# A minibinder against acyl-coenzyme A thioesterase 13

The target is acyl-coenzyme A thioesterase 13 from *Polysphondylium violaceum*.

Target sequence: MEKQTQEELNKIKEKLDGLLEKWIGFNQYDANLLSKIKLVKWEKGSVVYSMNVDPELCNMFGTLHGGAQATLVDVLGSMAIFSLDPTPNTIVPSVSVEISVNYASSAPRDSTVYIHSNCYKQGKNLVFTETTIKNDKDEVVCKGSHTKFVLKSKM

Starting binder sequence: QSAVERAVAKLRREYPGWIVNVFDIPPQFYGQFGEEFEDSKNPVYLIIVENPDDPRAPAIIQPVREN

All structures here are modeled, and every verdict on binding is a prediction drawn from them rather than a measurement.

## The binder strands facing target P93

Round 1 makes the binder substitutions F23W and N51D. F23, on the first strand, rests against target P93, L151, K152 and S153, while N51, in a loop, has no lasting contact. The pair is expected to help, and this variant becomes the working design. W23 keeps the old partners and adds target V92. D51 stays off the target, so the larger ring is the likelier cause, though neither change is tested alone.

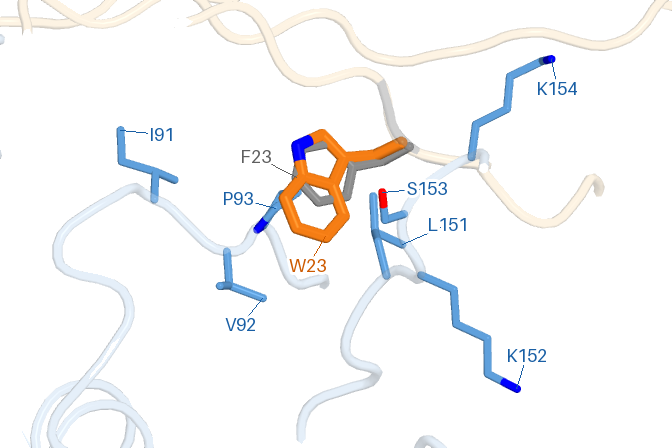
F23W beside target V92, P93 and L151 to K154, with the old side chain gray, the new one orange and target residues blue. Each close-up shows one of several predicted models, with close polar atoms joined by dashes; only those that persist from model to model count as bonds in the text.

Round 2 tries I48V on the second strand, where isoleucine touches target I91 and P93. The change is computed to be unfavorable, so I48 stays. Valine still meets I91 but no longer reaches P93, suggesting that the missing methyl group helps fill this hydrophobic patch.

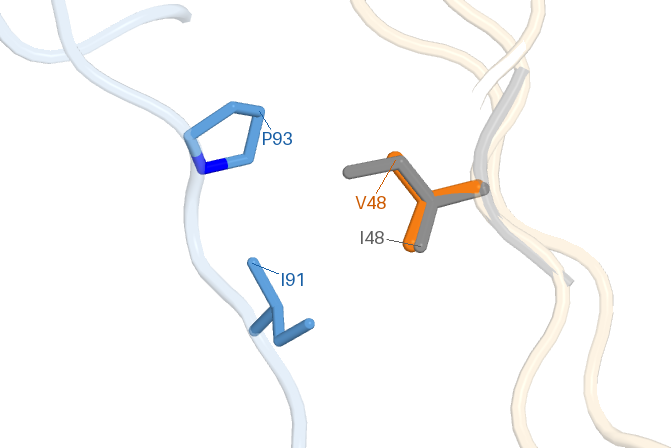
I48V with target I91 and P93.

Round 3 combines W23E, E50T and R56S. W23 covers the patch around target P93 and L151. E50 forms a salt bridge with target K22, touches T90 and I91, and hydrogen-bonds to the I91 backbone. Binder R56 lies against target G18 and pairs with E21. The set is expected to hurt greatly and is dropped. The variant cannot be placed reliably on the target, so its contacts are unknown. Putting a charge on a nonpolar patch while removing salt bridges is a plausible cause.

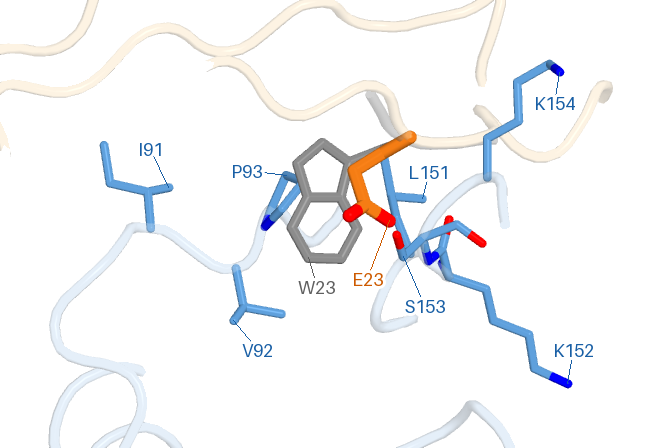
W23E, laid onto the earlier design's pose, near target V92, P93 and L151.

## The helix at target V95 and the neighboring sheet

Round 4 introduces Q32R in the binder's second helix, where glutamine only grazes target V95 and S96. This is computed to be favorable and is carried forward. R32 lies against V95 and hydrogen-bonds to the S96 backbone, probably because its long chain offers both a nonpolar surface and a donor with enough reach. Elsewhere, binder A59 gains contact with target F26, and binder P58 leaves target G25.

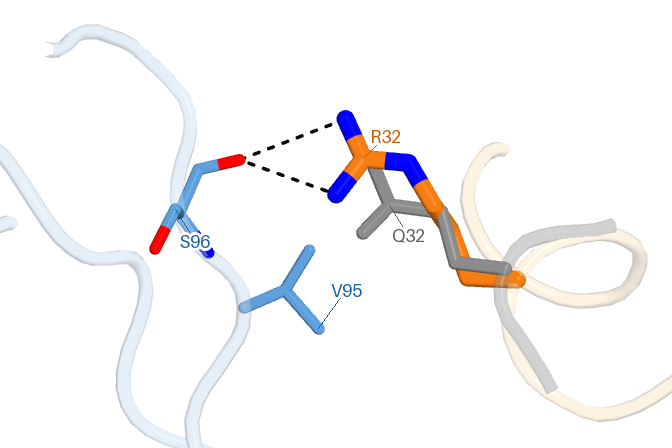
Q32R next to target V95 and S96.

Round 5 joins I19T with the reversions W23F and R32Q. I19 touches target T90, W23 the patch around target P93, and R32 target V95 and S96. Together they are computed to be strongly unfavorable, and the working design stands. T19 loses T90, F23 loses target V92, and Q32 gives up the backbone hydrogen bond. The losses probably add up, but their shares cannot be separated.

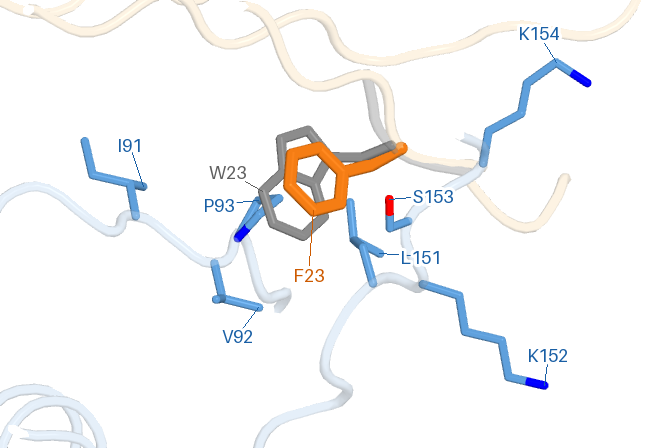
W23F among target V92, P93 and L151 to K154.

Round 6 tests F33Y and L46V, at residues that contact target V95 and P93, respectively. The pair is expected to hurt and is not kept. Y33 still meets V95, whereas V46 only brushes target P93 and L151. Looser packing from the shorter side chain is the visible explanation, although the tyrosine hydroxyl may have a cost too.

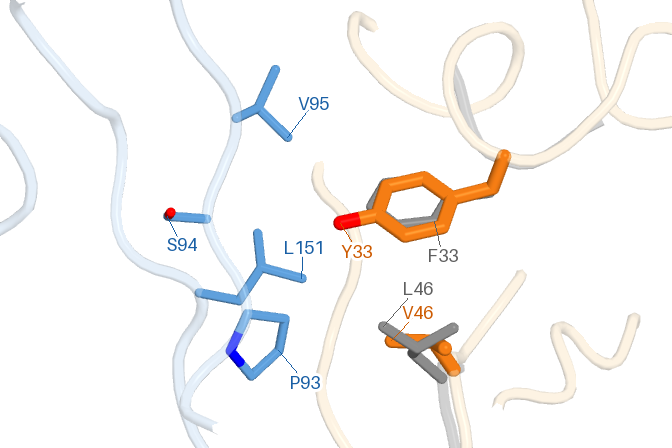
F33Y and L46V with target P93, S94, V95 and L151.

## The polar edge at target E21 and K22

Round 7 makes L46K, E50Y and R56H. L46 sits on target P93, E50 links target K22 with the loop at T90 and I91, and R56 touches target E21. The computed effect is very unfavorable, so all three are discarded. K46 still touches P93 and H56 hydrogen-bonds to E21, but Y50, now against target N89 and I91, has lost glutamate's salt bridge and backbone bond. Binder P52 and P55 gain backbone hydrogen bonds, while I19 and A59 lose their contacts. The new bonds apparently cannot offset these losses and a charge placed beside P93.

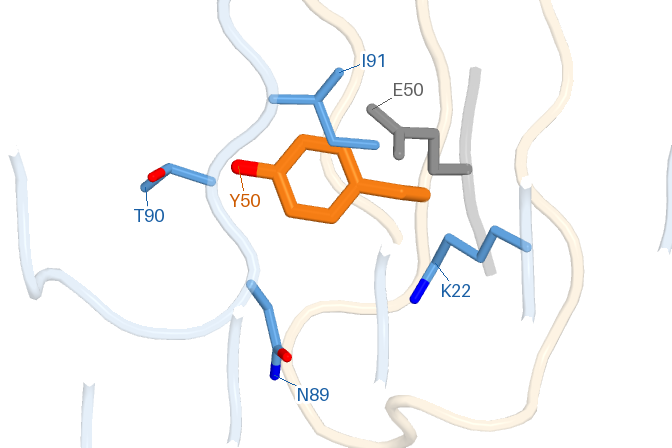
E50Y with target K22, N89, T90 and I91.

Round 8 repeats E50Y, this time with L46I and P55E. E50 and L46 start with the same partners as before, and P55 skims target G18, E21 and K22. This combination is also expected to hurt badly and is set aside. Y50 hydrogen-bonds to the target N89 backbone, the E55 backbone bonds to target K22, and I46 hardly reaches target P93. Binder I19 and A59 again lose contact. The shared E50Y is a reasonable suspect, but both rounds also replace L46.

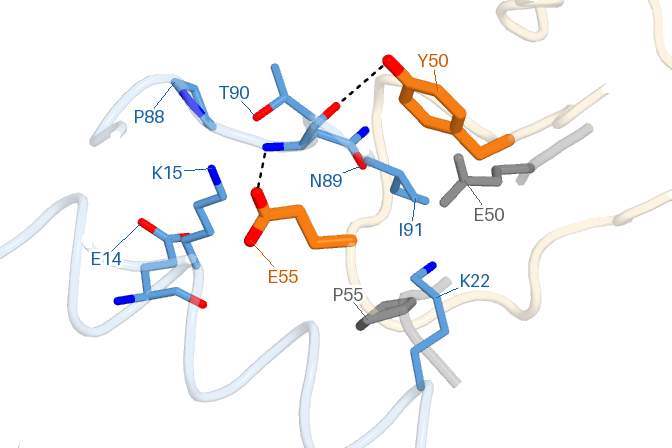
E50Y and P55E near target K22 and P88 to I91.

Round 9 applies W23F, D39G and R56D. W23 lies on the patch around target P93, D39 has no persistent partner, and R56 touches target E21. The result is computed to be unfavorable, and nothing is retained. F23 again misses target V92, G39 makes no contact, and D56 scarcely meets E21. Both the smaller ring and repulsion between the acidic side chains could contribute.

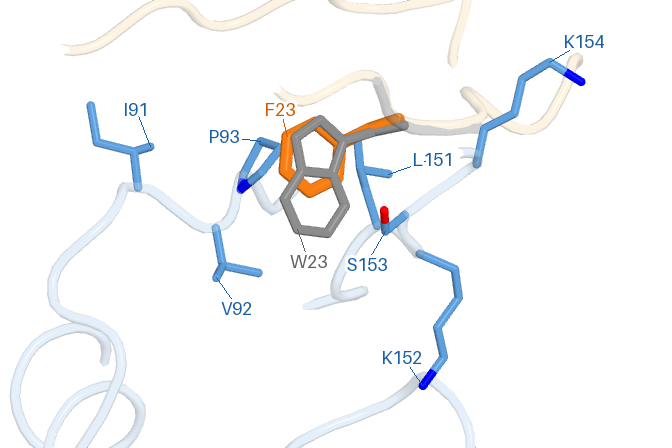
W23F beside target I91 to P93 and L151 to K154.

## The target's C-terminal tail and the binder's helices

Round 10 brings in V4M, E35R and E38A, at binder positions with no stable target contact. The trio is expected to help and enters the working design. M4, on the first helix, reaches target K154 and M155, and binder V22 gains a backbone hydrogen bond with M155. Methionine may steady the tail against the binder's first strand. R35 and A38 remain off the target, but they make the binder less negative, which could also matter near a lysine-rich tail.

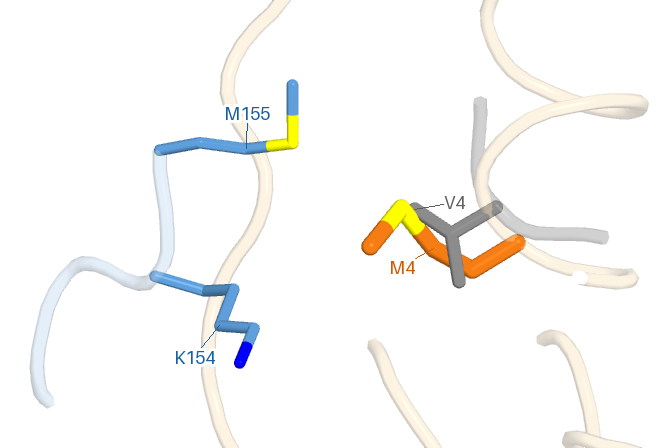
V4M with target K154 and M155.

Round 11 pairs F33G with E50R. F33 rests on target V95, and E50 engages target K22, T90 and I91. A large unfavorable effect is computed, and the pair is rejected. G33 touches nothing, while R50 turns to target N89 and bonds to its backbone. Binder I48 loses target I91, and binder A59 and I61 lose target F26, though binder R56 gains a salt bridge with target E21. Glycine removes packing and may loosen the helix, and arginine probably repels K22.

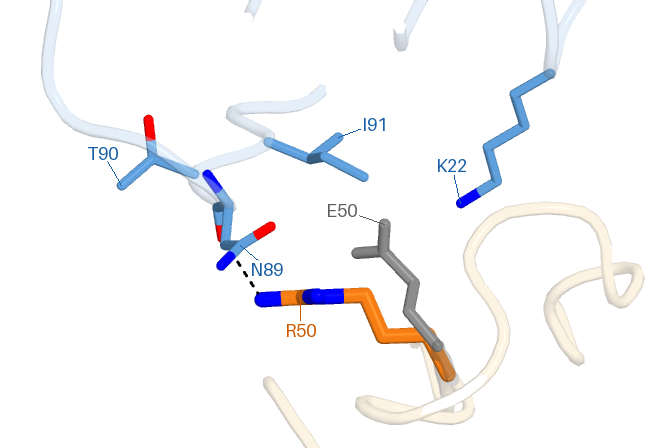
E50R beside target K22, N89, T90 and I91.

Round 12 tries I25V, Y30R and D54R. I25 only grazes target L151, and the other two have no regular partners. The set is computed to be roughly neutral and is not adopted. V25 still grazes L151, and neither arginine engages the target. Gains at binder P55 and R56 may balance the contacts lost at binder D24, R32 and A59.

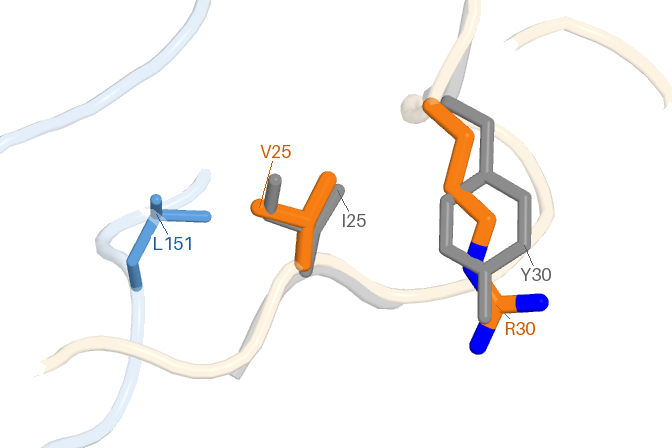
I25V and Y30R, with target L151.

Round 13 isolates Y30R, at a second-helix position that does not contact the target. It is expected neither to help nor to hurt, so Y30 remains. Arginine finds no partner either, which probably explains the indifference. Binder D24 stops packing against target K154 without evident cost.

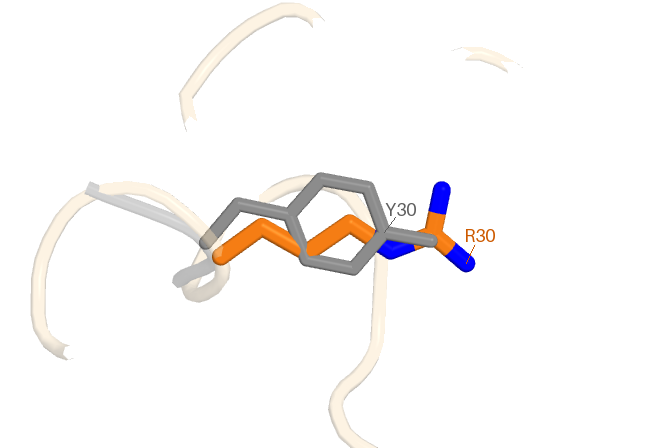
Y30R, with no target residue close enough to be drawn.

Round 14 combines V22A, F33Y and P55H. Binder V22 both touches target K154 and M155 and pairs with their backbones. F33 meets target V95, and P55 skims the target helix around E21. The substitutions are expected to hurt and are left out. A22 keeps the backbone bonds but loses packing against K154, while binder V8 picks up M155. Y33 retains V95, and H55 makes only glancing contact. Reduced cover for the tail may be responsible, but so may F33Y, which has now appeared in two unfavorable sets.

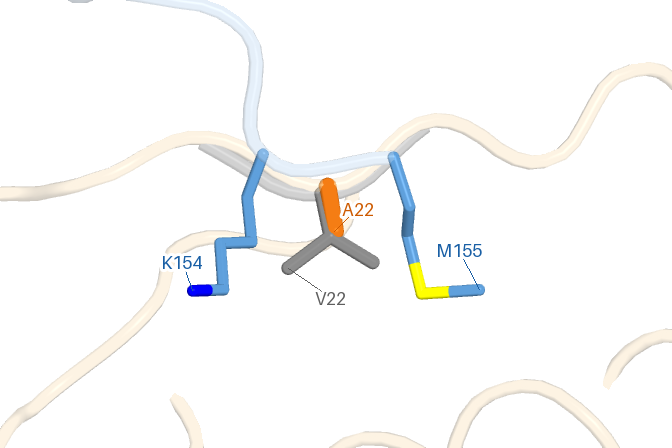
V22A with target K154 and M155.

## Target F26 and the binder's periphery

Round 15 makes I61N on the third strand, where isoleucine lies against target F26. This single substitution is computed to be highly unfavorable, and I61 is kept. N61 has no lasting contact, consistent with a polar amide being a poor partner for a phenyl ring. Binder I48 also loses target I91, and binder V22 loses its backbone bond to target M155, suggesting that I61 helps seat the whole binder.

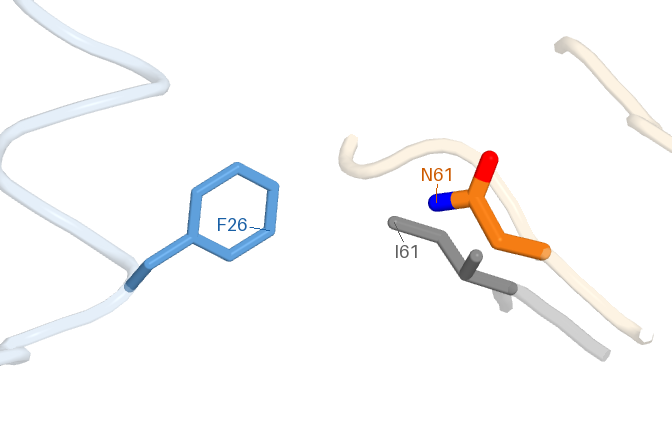
I61N next to target F26.

Round 16 couples Q1L with Y30R, both at residues that stay clear of the target. Essentially no change is computed, and the working design holds. Neither new side chain makes contact, the likely reason. Binder R56 gains a salt bridge with target E21, while binder D24 loses packing against target K154.

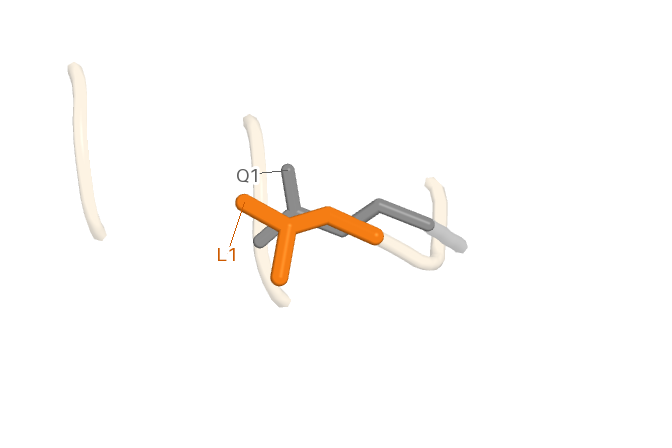
Q1L, with no target residue near enough to be shown.

Round 17 tests R32L and P58V. R32 touches target V95 and bonds to the S96 backbone, and P58 rests on target F26. The pair is expected to hurt severely and is not taken up. L32 keeps V95 but cannot form the hydrogen bond, while V58 touches target G25 and F26. The lost bond and a loop freed from proline's constraint are plausible causes, though the contacts alone do not explain so large an effect.

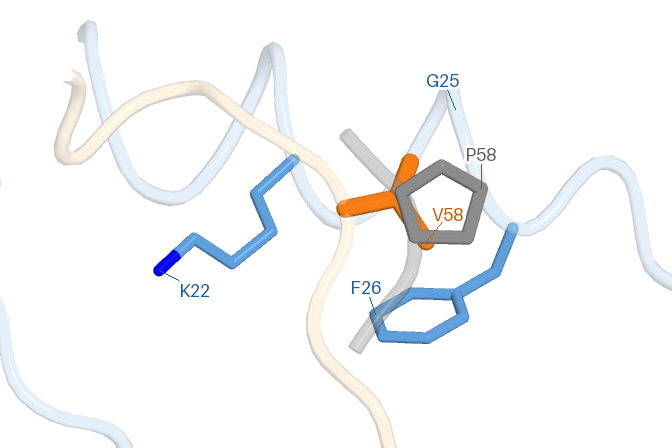
P58V near target K22, G25 and F26.

## The whole interface

The best design is the working design from round 10, carrying V4M, F23W, Q32R, E35R, E38A and N51D. It is computed to be far more favorable than the start, and its interface is predicted with confidence.

Final binder sequence: QSAMERAVAKLRREYPGWIVNVWDIPPQFYGRFGREFADSKNPVYLIIVEDPDDPRAPAIIQPVREN

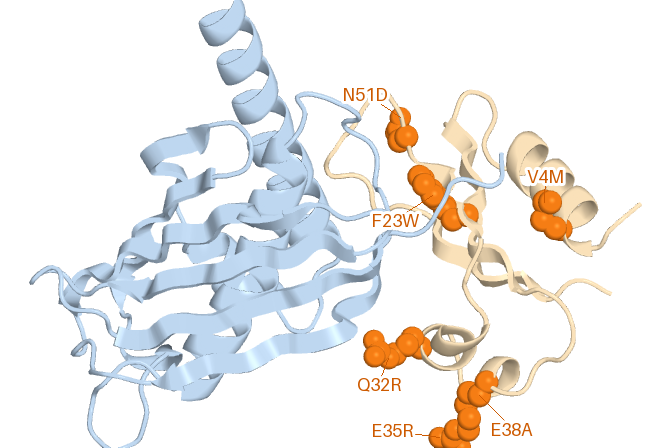
The final complex, with the target pale blue, the binder pale orange and the side chains that differ from the start as orange spheres.

The predictions favor a hydrophobic binder face covering target F26, I91 to P93 and L151. Single substitutions support isoleucine at binder position 61, against F26, and at 48, spanning I91 and P93. They also support arginine at 32, which reaches the target S96 backbone.

Grouped substitutions point, less firmly, to a large aromatic at binder position 23, leucine at 46, phenylalanine at 33 and proline at 58. They likewise favor glutamate at 50, which serves both target K22 and the I91 backbone. In the model, binder V22 and D24 pair with the backbone of the target's tail, with binder M4 alongside. Binder P26 and F29 cover target F149 but are untested.

The predictions argue against shortening the central hydrophobic side chains or making them polar, and against giving up the polar bonds of binder E50 and R32. The substitutions tried at binder positions 1 and 30, which lack target contact, offer no expected gain.